# A nanobody against a Flavobacteriales glycosyl-hydrolase 97 N-terminal domain-containing protein

The starting design is a 126-residue nanobody that lays its CDR3 along a strand of the target, a glycosyl-hydrolase 97 N-terminal domain-containing protein from Flavobacteriales. Every structure and binding outcome here comes from a prediction model, and none has been measured.

Target sequence, possibly one domain of the protein: MRPLLLAPLVVLVACSGAKDVPLAEWNSPFSVQAASIENDTLNVTVQYGGGFREHAFRLVADEAATKSLPRQLPIRIEHESNGDMGRALIAEERAFDLRHLRDPSQGRIVLHLTGWDSPLEYVYLQ

Starting nanobody sequence: QVQLQESGGGLVQAGGSLTLSCAVSGLTFSDYLMGWFRQAPGKEREFVAAINLKSGTKYYTDSVKGRFTISRDNAKNTVFLQMNSLKPEDTAVYYCAAERSTKKIFRLTADAFKYWGQGTQVTVSS

In silico complex, binder last:
């Protein structure tokens, strides 16, 4: 006999660390497993430890691209685990809008993503 | 009926290379996440590498990054694990595993995979 209602209670016990959820620091560890650009979207797959809470990711760029042609812009993804104490290895697909990174004087920009060896060419004008 | 069959295991000297194969039948190949796991004596089965056959995204545990490469041959419904720079610590039974890739977030743990092969022994001698 298996009590179906115990599964929600086990989930509540699994959140036992939630009473001291820290403020977001955006420095939780992770790695980039895939990165590509389709149209105006940077698609990435991240790998991290977790399993008990939702995680957040944000794209951050330096304030200015280089003056070279094509222009070069360092970017990074920052990860917030929200205090997740889980130890499972998680893979997750994420998408980031790139339109705010456009250089209006150029039709393309080369993005250098921290943790990804290949430059990513963002072409938004032909 | 889903079947996974590993081959290519054997004895190899430290620093050497070995290629494992996993022949797959009874599923729509492109709909699956295919994984390699390994189990050393007295240890739990651990994640090594995976490929999402729909997206082409590859995943690796940290200890094999840069040394192991997962790949596929769609025409033969076969997944490969190229193992280079082998170490005695890589000695284990290697298992091929499959799980339907219908989610954008998933665990790279043995309990998340439904279908398993019987395993192939890899032994790395000093």
């Amino acid at each position: 006999m298996r009590p179906l209602l115990l599964a929600p209670l086990v989930v509540l016990v699994a959140c036992s660390g939630a009473k001291d959820v820290p403020l977001a620091e955006w420095n939780s560890p992770f790695s980039v497993q895939a990165a590509s650009i389709e149209n105006d979207t940077l698609n990435v797959t991240v790998q991290y430890g977790g399993g008990f809470r939702e995680h957040a990711f944000r794209l951050v760029a330096d304030e200015a691209a280089t003056k070279s042609l094509p222009r070069q812009l360092p970017i990074r993804i920052e990860h917030e685990s929200n205090g997740d104490m889980g130890r499972a290895l998680i893979a997750e697909e994420r998408a980031f809008d790139l339109r705010h990174l456009r250089d209006p004087s150029q039709g393309r920009i080369v993005l250098h993503l921290t943790g990804w060896d290949s430059p990513l060419e963002y072409v938004y004008l032909q | 009926q889903v079947q996974l069959q590993e081959s290519g295991g054997g004895l190899v000297q430290a620093g050497g290379s070995l290629t494992l194969s996993c022949a797959v039948s009874g599923l729509t190949f492109s709909d699956y996440l295919m994984g390699w796991f390994r189990q050393a004596p007295g240890k739990e089965r651990e994640f090594v590498a995976a490929i999402n056959l729909k997206s082409g995204t590859k995943y690796y545990t940290d200890s094999v990054k840069g040394r192991f490469t997962i790949s596929r041959d769609n025409a033969k419904n076969t997944v490969f694990l190229q193992m280079n720079s082998l170490k005695p610590e890589d000695t284990a039974v290697y298992y091929c595993a499959a799980e339907r890739s219908t989610k954008k977030i998933f665990r790279l743990t043995a309990d998340a995979f439904k279908y398993w092969g019987q395993g192939t022994q890899v032994t790395v001698s000093s």

Numbering runs sequentially along each chain, not by an antibody scheme. In CDR3, the nanobody's Lys104, Phe106 and Leu108 make backbone-to-backbone hydrogen bonds with the target's Glu93, Ala91 and Leu89 respectively, much as an extra strand joins a sheet. Phe106 and Leu108 also rest on the target's Ala91, and Leu108 on its Leu89, while the intervening Ile105 and Arg107 lie against the target's Glu92 and Ile90.

From CDR2, Thr57 touches the target's Ala34 and Thr45, and Tyr59 covers its Gln33, Thr45 and Ala91. From the framework, Phe47 meets the target's Leu89, and the backbone of Tyr60 hydrogen-bonds to the target's Gln47. Each design below is built on the best one so far, called the reference, and compared with it.

1. Valine in place of Leu33, in the nanobody's CDR1, gives a worse predicted binder than the starting design. The leucine has no steady contact with the target, yet with valine the model cannot place the nanobody reliably. The contacts do not explain this, though the leucine may support the loops that do reach the target.

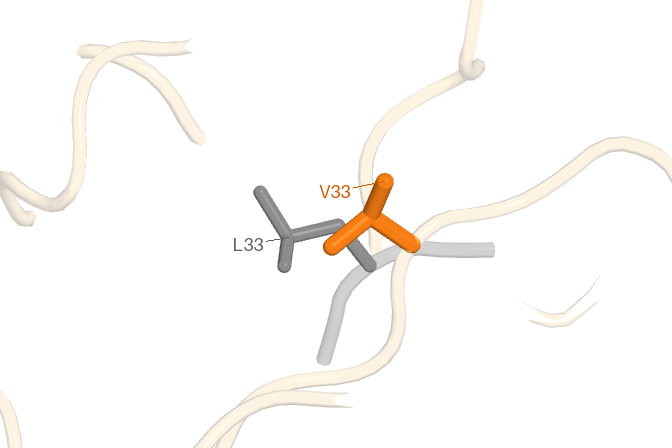
Valine in place of Leu33, with no target residue near enough to draw; close-ups show the old side chain in gray, the new in orange and target residues in blue. Here and below, any dashes link polar atoms that lie close in one sampled model; the text goes by what most predictions agree on, which may be fewer bonds.

2. With tyrosines in place of both Lys104 and Arg107 in CDR3, the predicted interaction suffers. In the reference, Lys104 pairs its backbone with the target's Glu93 and Arg107 lies on the target's Ile90, but the variant has no dependable pose. Trading flexible, positive side chains for rings may be a poor fit to a strand bearing glutamates, although neither swap can be blamed individually.

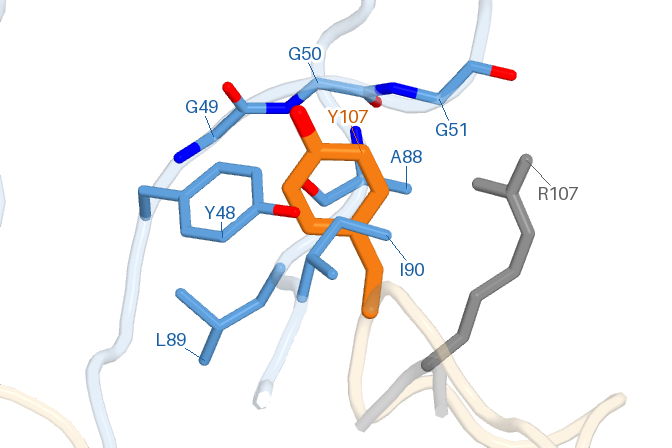
Tyrosine in place of Arg107, laid onto the earlier design's pose, near the target's Gly51, Leu89 and Ile90.

3. Phenylalanine in place of Tyr59, in CDR2, makes a stronger binder by the model's reckoning. The ring covers the target's Gln33, Thr45 and Ala91 just as before, and only the hydroxyl is gone. I would infer that this patch suits a plain nonpolar ring, perhaps because the hydroxyl gives up water without finding a good partner. This design becomes the reference.

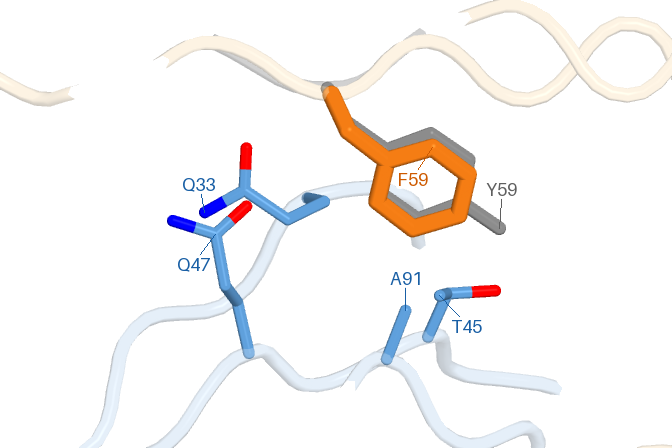
Phenylalanine in place of Tyr59, beside the target's Gln33, Thr45, Gln47 and Ala91.

4. Asparagine in place of Lys58, in CDR2, is predicted to bind about as well as the reference. Both side chains only graze the target's Gln33, so the lysine's charge seems to matter little. Elsewhere, the nanobody's Thr57 picks up the target's Ala34 while its Leu108 slips off the target's Ala91. With no net gain, the lysine stays.

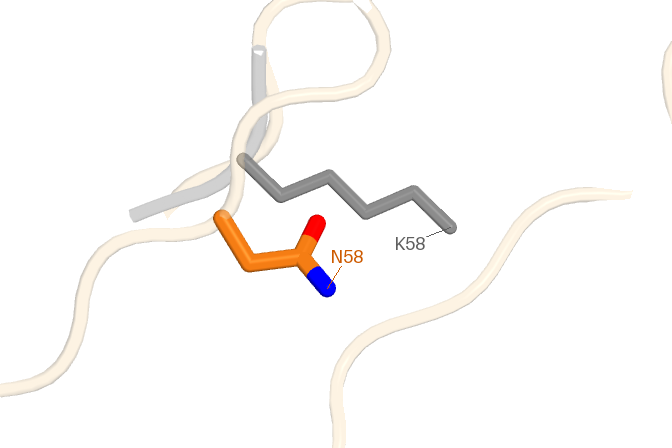
Asparagine in place of Lys58, with no target residue close enough to show.

5. When tyrosine in place of Lys58 is combined with arginine in place of Lys104, the modelled interaction suffers badly. In the reference, the CDR2 lysine only brushes the target's Gln33, while the CDR3 lysine both pairs with and leans on the target's Glu93. The variant yields no trustworthy pose. Arginine preserves the positive charge at 104, so keeping that charge is not enough to sustain this design, but either swap could be responsible.

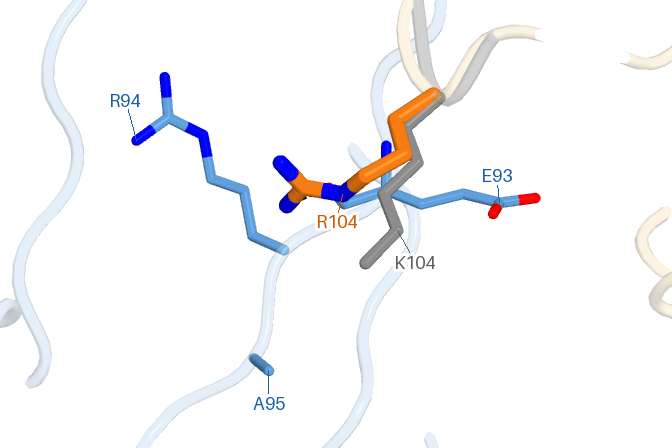
Arginine in place of Lys104, near the target's Glu93, Arg94 and Ala95.

6. Valine in place of Leu108, in CDR3, is computed to be a far weaker binder. The leucine hydrogen-bonds through its backbone to the target's Leu89, and its side chain lies across that residue and Ala91. With valine, the model no longer settles on a placement. Valine is also hydrophobic and generally comfortable in strands, so the likely problem is that it is too short to cover this nonpolar surface.

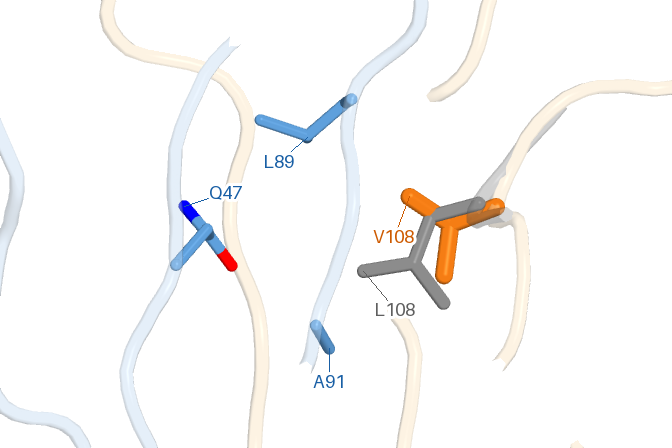
Valine in place of Leu108, near the target's Gln47, Leu89 and Ala91.

7. Lysine in place of Phe106, in CDR3, gives a much worse predicted binder. The phenylalanine occupies the middle of the paired segment, its backbone bonded to the target's Ala91, and the lysine variant has no reliable pose. One might expect the target's nearby Glu93 to welcome a positive charge, but any such benefit appears to be outweighed by losing the large nonpolar ring.

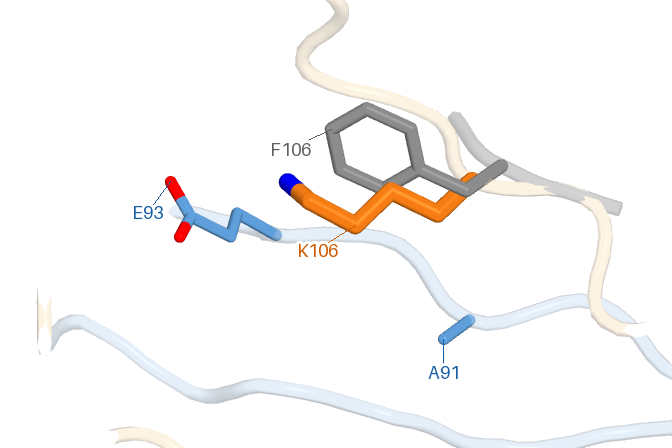
Lysine in place of Phe106, near the target's Ala91 and Glu93.

8. With tyrosine in place of Phe59 and isoleucine in place of Phe106, the predicted interaction deteriorates sharply. The reference has the CDR2 ring on the target's Gln33, Thr45 and Ala91, and the CDR3 residue paired with that same alanine. The model cannot dock the variant with confidence. Design 3 already shows tyrosine to be the less favored residue at 59, so this comparison cannot tell us how much the isoleucine costs.

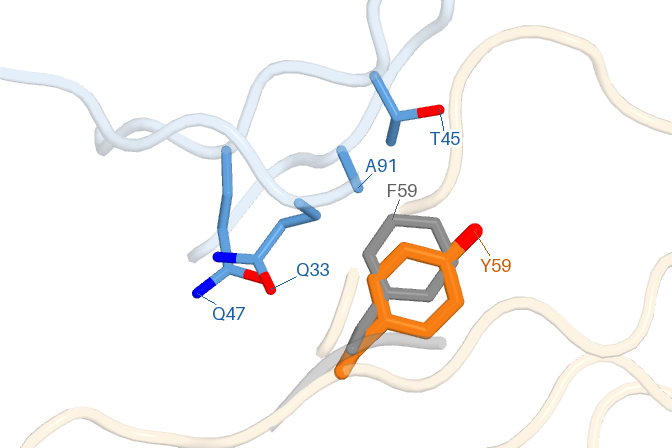
Tyrosine in place of Phe59, among the target's Gln33, Thr45, Gln47 and Ala91.

9. Leucine in place of Thr57 in CDR2, together with methionine in place of Ile105 in CDR3, makes a weaker binder in the model. The threonine touches the target's Thr45, whereas the leucine touches its Ala34 instead. The methionine keeps the isoleucine's contact with the target's Glu92 and extends to its Ile90, which the nanobody's Arg107 now leaves. The longer side chains seem to redistribute the packing without improving it, and their separate effects are unknown.

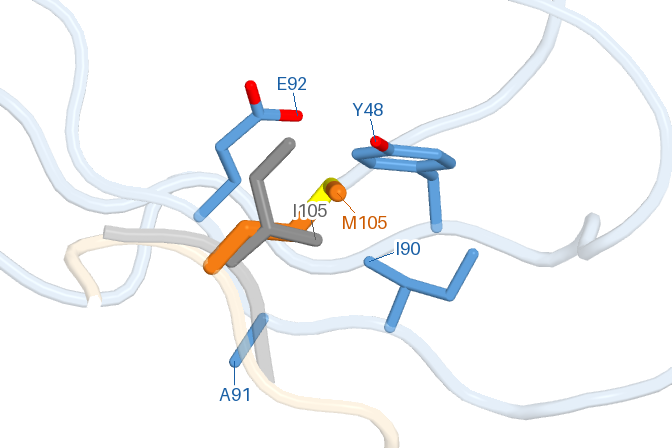
Methionine in place of Ile105, near the target's Tyr48, Ile90, Ala91 and Glu92.

10. Isoleucine in place of Phe106, now on its own, gives a worse predicted binder than the reference. The backbone bond to the target's Ala91 survives, but the nanobody's Leu108 loses its packing on that alanine. The ring may help organize the neighboring side chains in a way a smaller, branched residue cannot. The drop is milder than in design 8, consistent with the tyrosine adding a cost there.

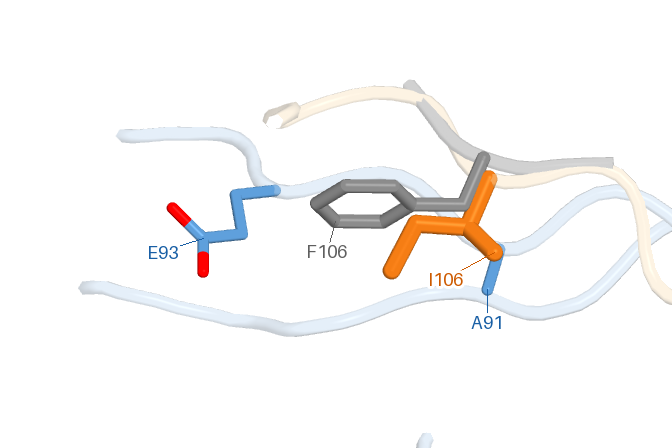
Isoleucine in place of Phe106, beside the target's Ala91 and Glu93.

11. With tyrosine in place of Phe59 and leucine in place of Phe106, the computed interaction suffers heavily. No convincing pose remains to show either the CDR2 packing on the target's Gln33, Thr45 and Ala91 or the CDR3 backbone bond to Ala91. The result resembles design 8, so moving the branch farther from the backbone does not rescue the combination. Leucine's own share is not isolated.

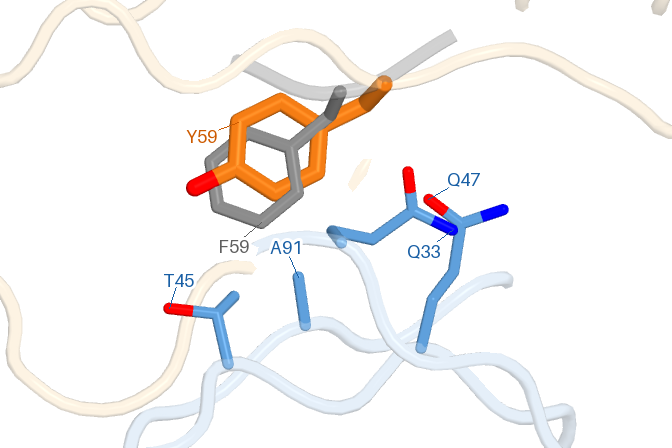
Tyrosine in place of Phe59, with the target's Gln33, Thr45, Gln47 and Ala91 around it.

12. Phenylalanine in place of Leu108 is, by the model's reckoning, a stronger binder. It keeps the backbone bond to the target's Leu89 and the packing on Leu89 and Ala91, although the nanobody's Thr109 lets go of the target's Ala88. The predicted order at this CDR3 position is now valine, leucine, phenylalanine, from weakest to strongest, which suggests that a broader side chain covers the hydrophobic patch more fully. This design, with phenylalanines at both 59 and 108, is the new reference.

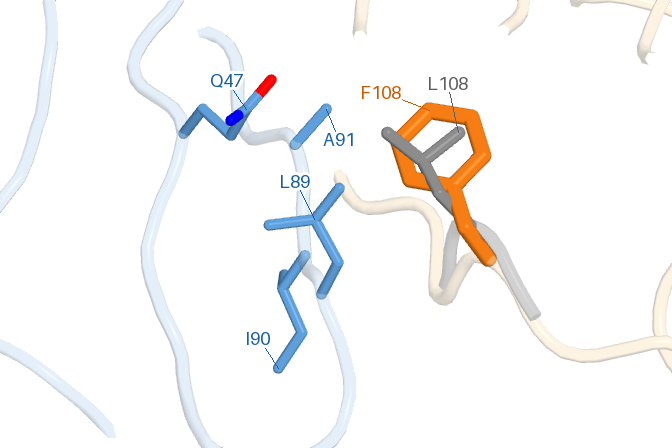
Phenylalanine in place of Leu108, near the target's Gln47, Leu89, Ile90 and Ala91.

13. Isoleucine in place of Phe106, made on this new reference, gives a worse predicted binder. The backbone bond to the target's Ala91 holds, and this time no other contact is lost. The disturbed packing of the nanobody's Leu108 in design 10 is therefore unlikely to be the whole explanation, and the contacts offer no other. A ring at 108 apparently does not make the ring at 106 dispensable.

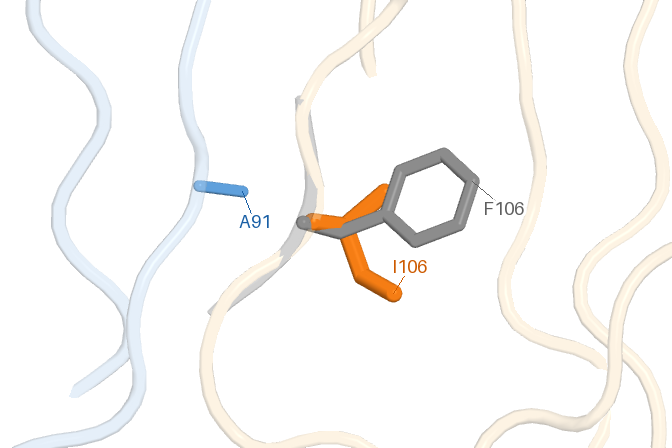
Isoleucine in place of Phe106, next to the target's Ala91.

14. With leucine in place of Phe59, the predicted interaction suffers greatly. The leucine gives up the ring's packing on the target's Gln33, Thr45 and Ala91 and touches its Gln47 instead, while the nanobody's Tyr60 loses its backbone hydrogen bond to that glutamine. Hydrophobicity alone seems insufficient here. Tyrosine and phenylalanine can both span the patch, so a flat aromatic face is probably what seats this end of CDR2.

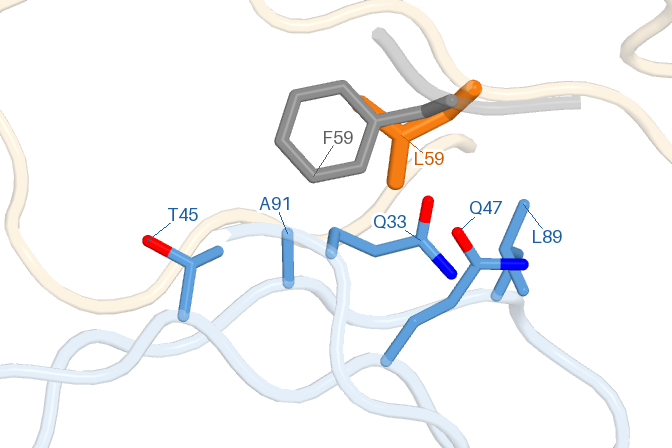
Leucine in place of Phe59, near the target's Gln33, Thr45, Gln47, Leu89 and Ala91.

15. Isoleucine in place of Thr57, along with leucine in place of Phe106, is modelled as a weaker binder. The isoleucine retains the contacts the threonine has in this reference, with the target's Gln33, Ala34 and Thr45, and the leucine retains the backbone bond to its Ala91. The nanobody's Thr109 regains the target's Ala88, but its Lys104 loses the backbone bond to the target's Glu93, as though the pairing frays at that end. That fits the other results at 106, though the CDR2 swap may contribute.

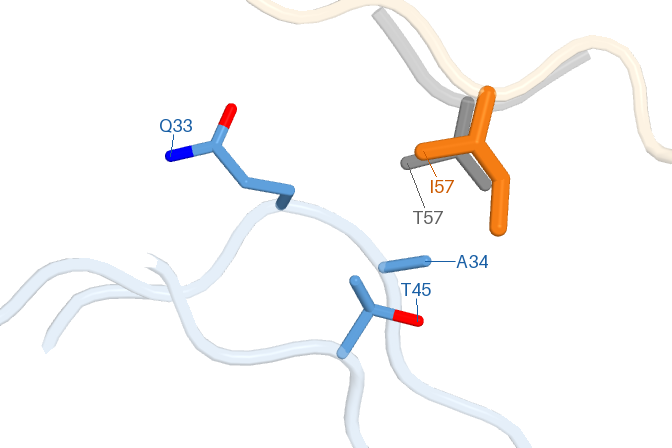
Isoleucine in place of Thr57, beside the target's Gln33, Ala34 and Thr45.

16. Isoleucine in place of Leu53 in CDR2, with serine in place of Ala112 in CDR3, gives a better predicted binder. Neither position touches the target steadily before or after, so the contacts do not account for the result. A branch next to the backbone or an added hydroxyl could alter how the loops are held, but that is conjecture, and neither swap is tested alone. Both are carried into the new reference.

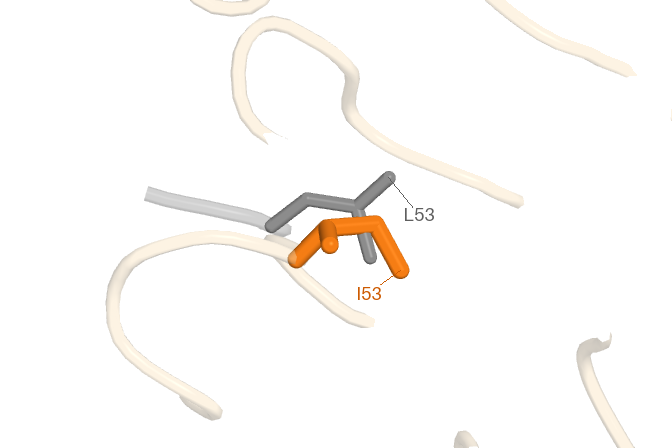
Isoleucine in place of Leu53, with no target residue near enough to appear.

17. With tyrosine in place of Phe59 and threonine in place of Ile105, the computed interaction suffers. The tyrosine still covers the target's Gln33, Thr45 and Ala91, and the threonine still touches its Glu92. Each swap adds a hydroxyl without changing partners, so any cost probably lies in the quality of those contacts. Tyrosine is already disfavored at 59, which leaves the threonine's effect unresolved.

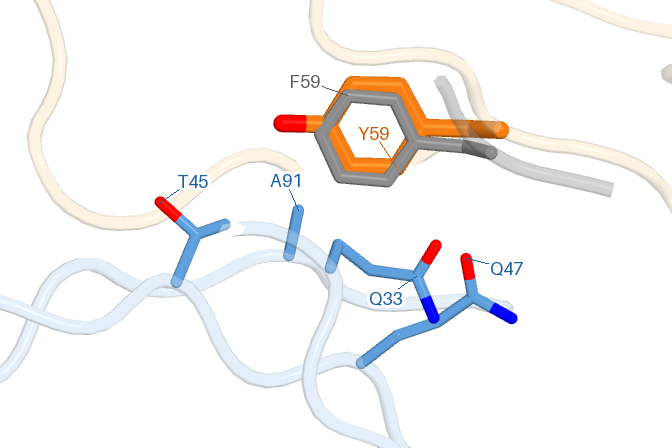
Tyrosine in place of Phe59, against the target's Gln33, Thr45, Gln47 and Ala91.

18. Valine in place of Phe106 is a weaker binder by the model's reckoning. Like isoleucine, it keeps the backbone bond to the target's Ala91, so the contacts again leave the loss unexplained. My inference is that the ring shields the paired backbones or steadies CDR3 better than an aliphatic or charged side chain does. The reference keeps its phenylalanine.

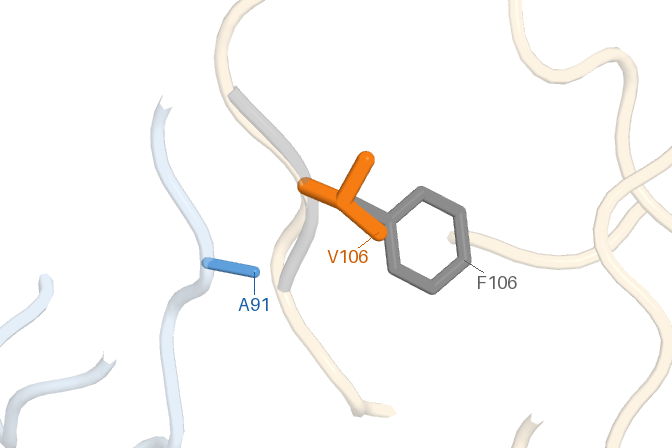
Valine in place of Phe106, beside the target's Ala91.

The best overall is design 16, which carries Ile53, Phe59, Phe108 and Ser112 and is predicted to bind far better than the starting nanobody.

Its sequence: QVQLQESGGGLVQAGGSLTLSCAVSGLTFSDYLMGWFRQAPGKEREFVAAINIKSGTKFYTDSVKGRFTISRDNAKNTVFLQMNSLKPEDTAVYYCAAERSTKKIFRFTADSFKYWGQGTQVTVSS

The model is confident of this interface. CDR3 retains its backbone pairing with the target's Leu89, Ala91 and Glu93. The nanobody's Phe108 now spreads over the target's Leu89, Ile90 and Ala91, and its Arg107 hydrogen-bonds to the backbone of the target's Gly51, in a nearby loop. Thr57 of CDR2 rests on the target's Gln33, while the nanobody's Phe47, Phe59, Tyr60 and Ile105 keep the partners those positions have at the start.

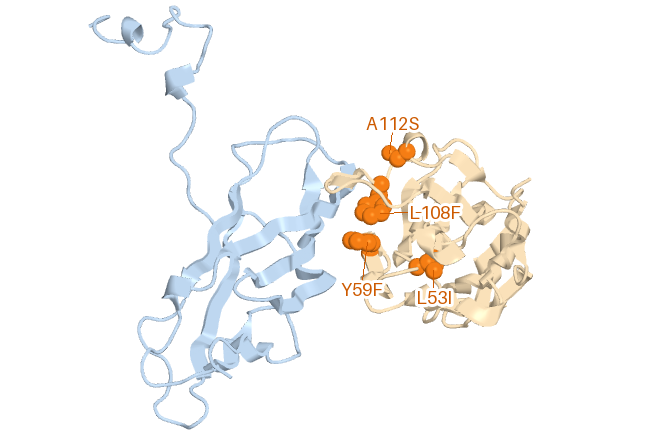
The whole final complex, with the target in pale blue, the nanobody in pale orange and the side chains that differ from the start as orange spheres.

For this target, the predictions favor a binder that pairs its backbone with the strand from Leu89 to Glu93 and covers the adjoining surface with aromatic rings. On the nanobody, that means phenylalanine at 108 over the target's Leu89 and Ala91, phenylalanine at 59 over its Gln33, Thr45 and Ala91, and phenylalanine at 106 in the middle of the pairing. The framework's Phe47 and Tyr60 complete the contact but are never varied. Thr57, Lys104, Ile105 and Arg107 are reasonable to keep, though their replacements are only tested in pairs, and position 58 tolerates asparagine. Away from the contact surface, the predictions favor keeping Leu33 and taking Ile53 and Ser112 together. They argue against shrinking 108 to valine, putting leucine or tyrosine at 59, and trading the ring at 106 for a charged or aliphatic side chain, even when the backbone hydrogen bond survives.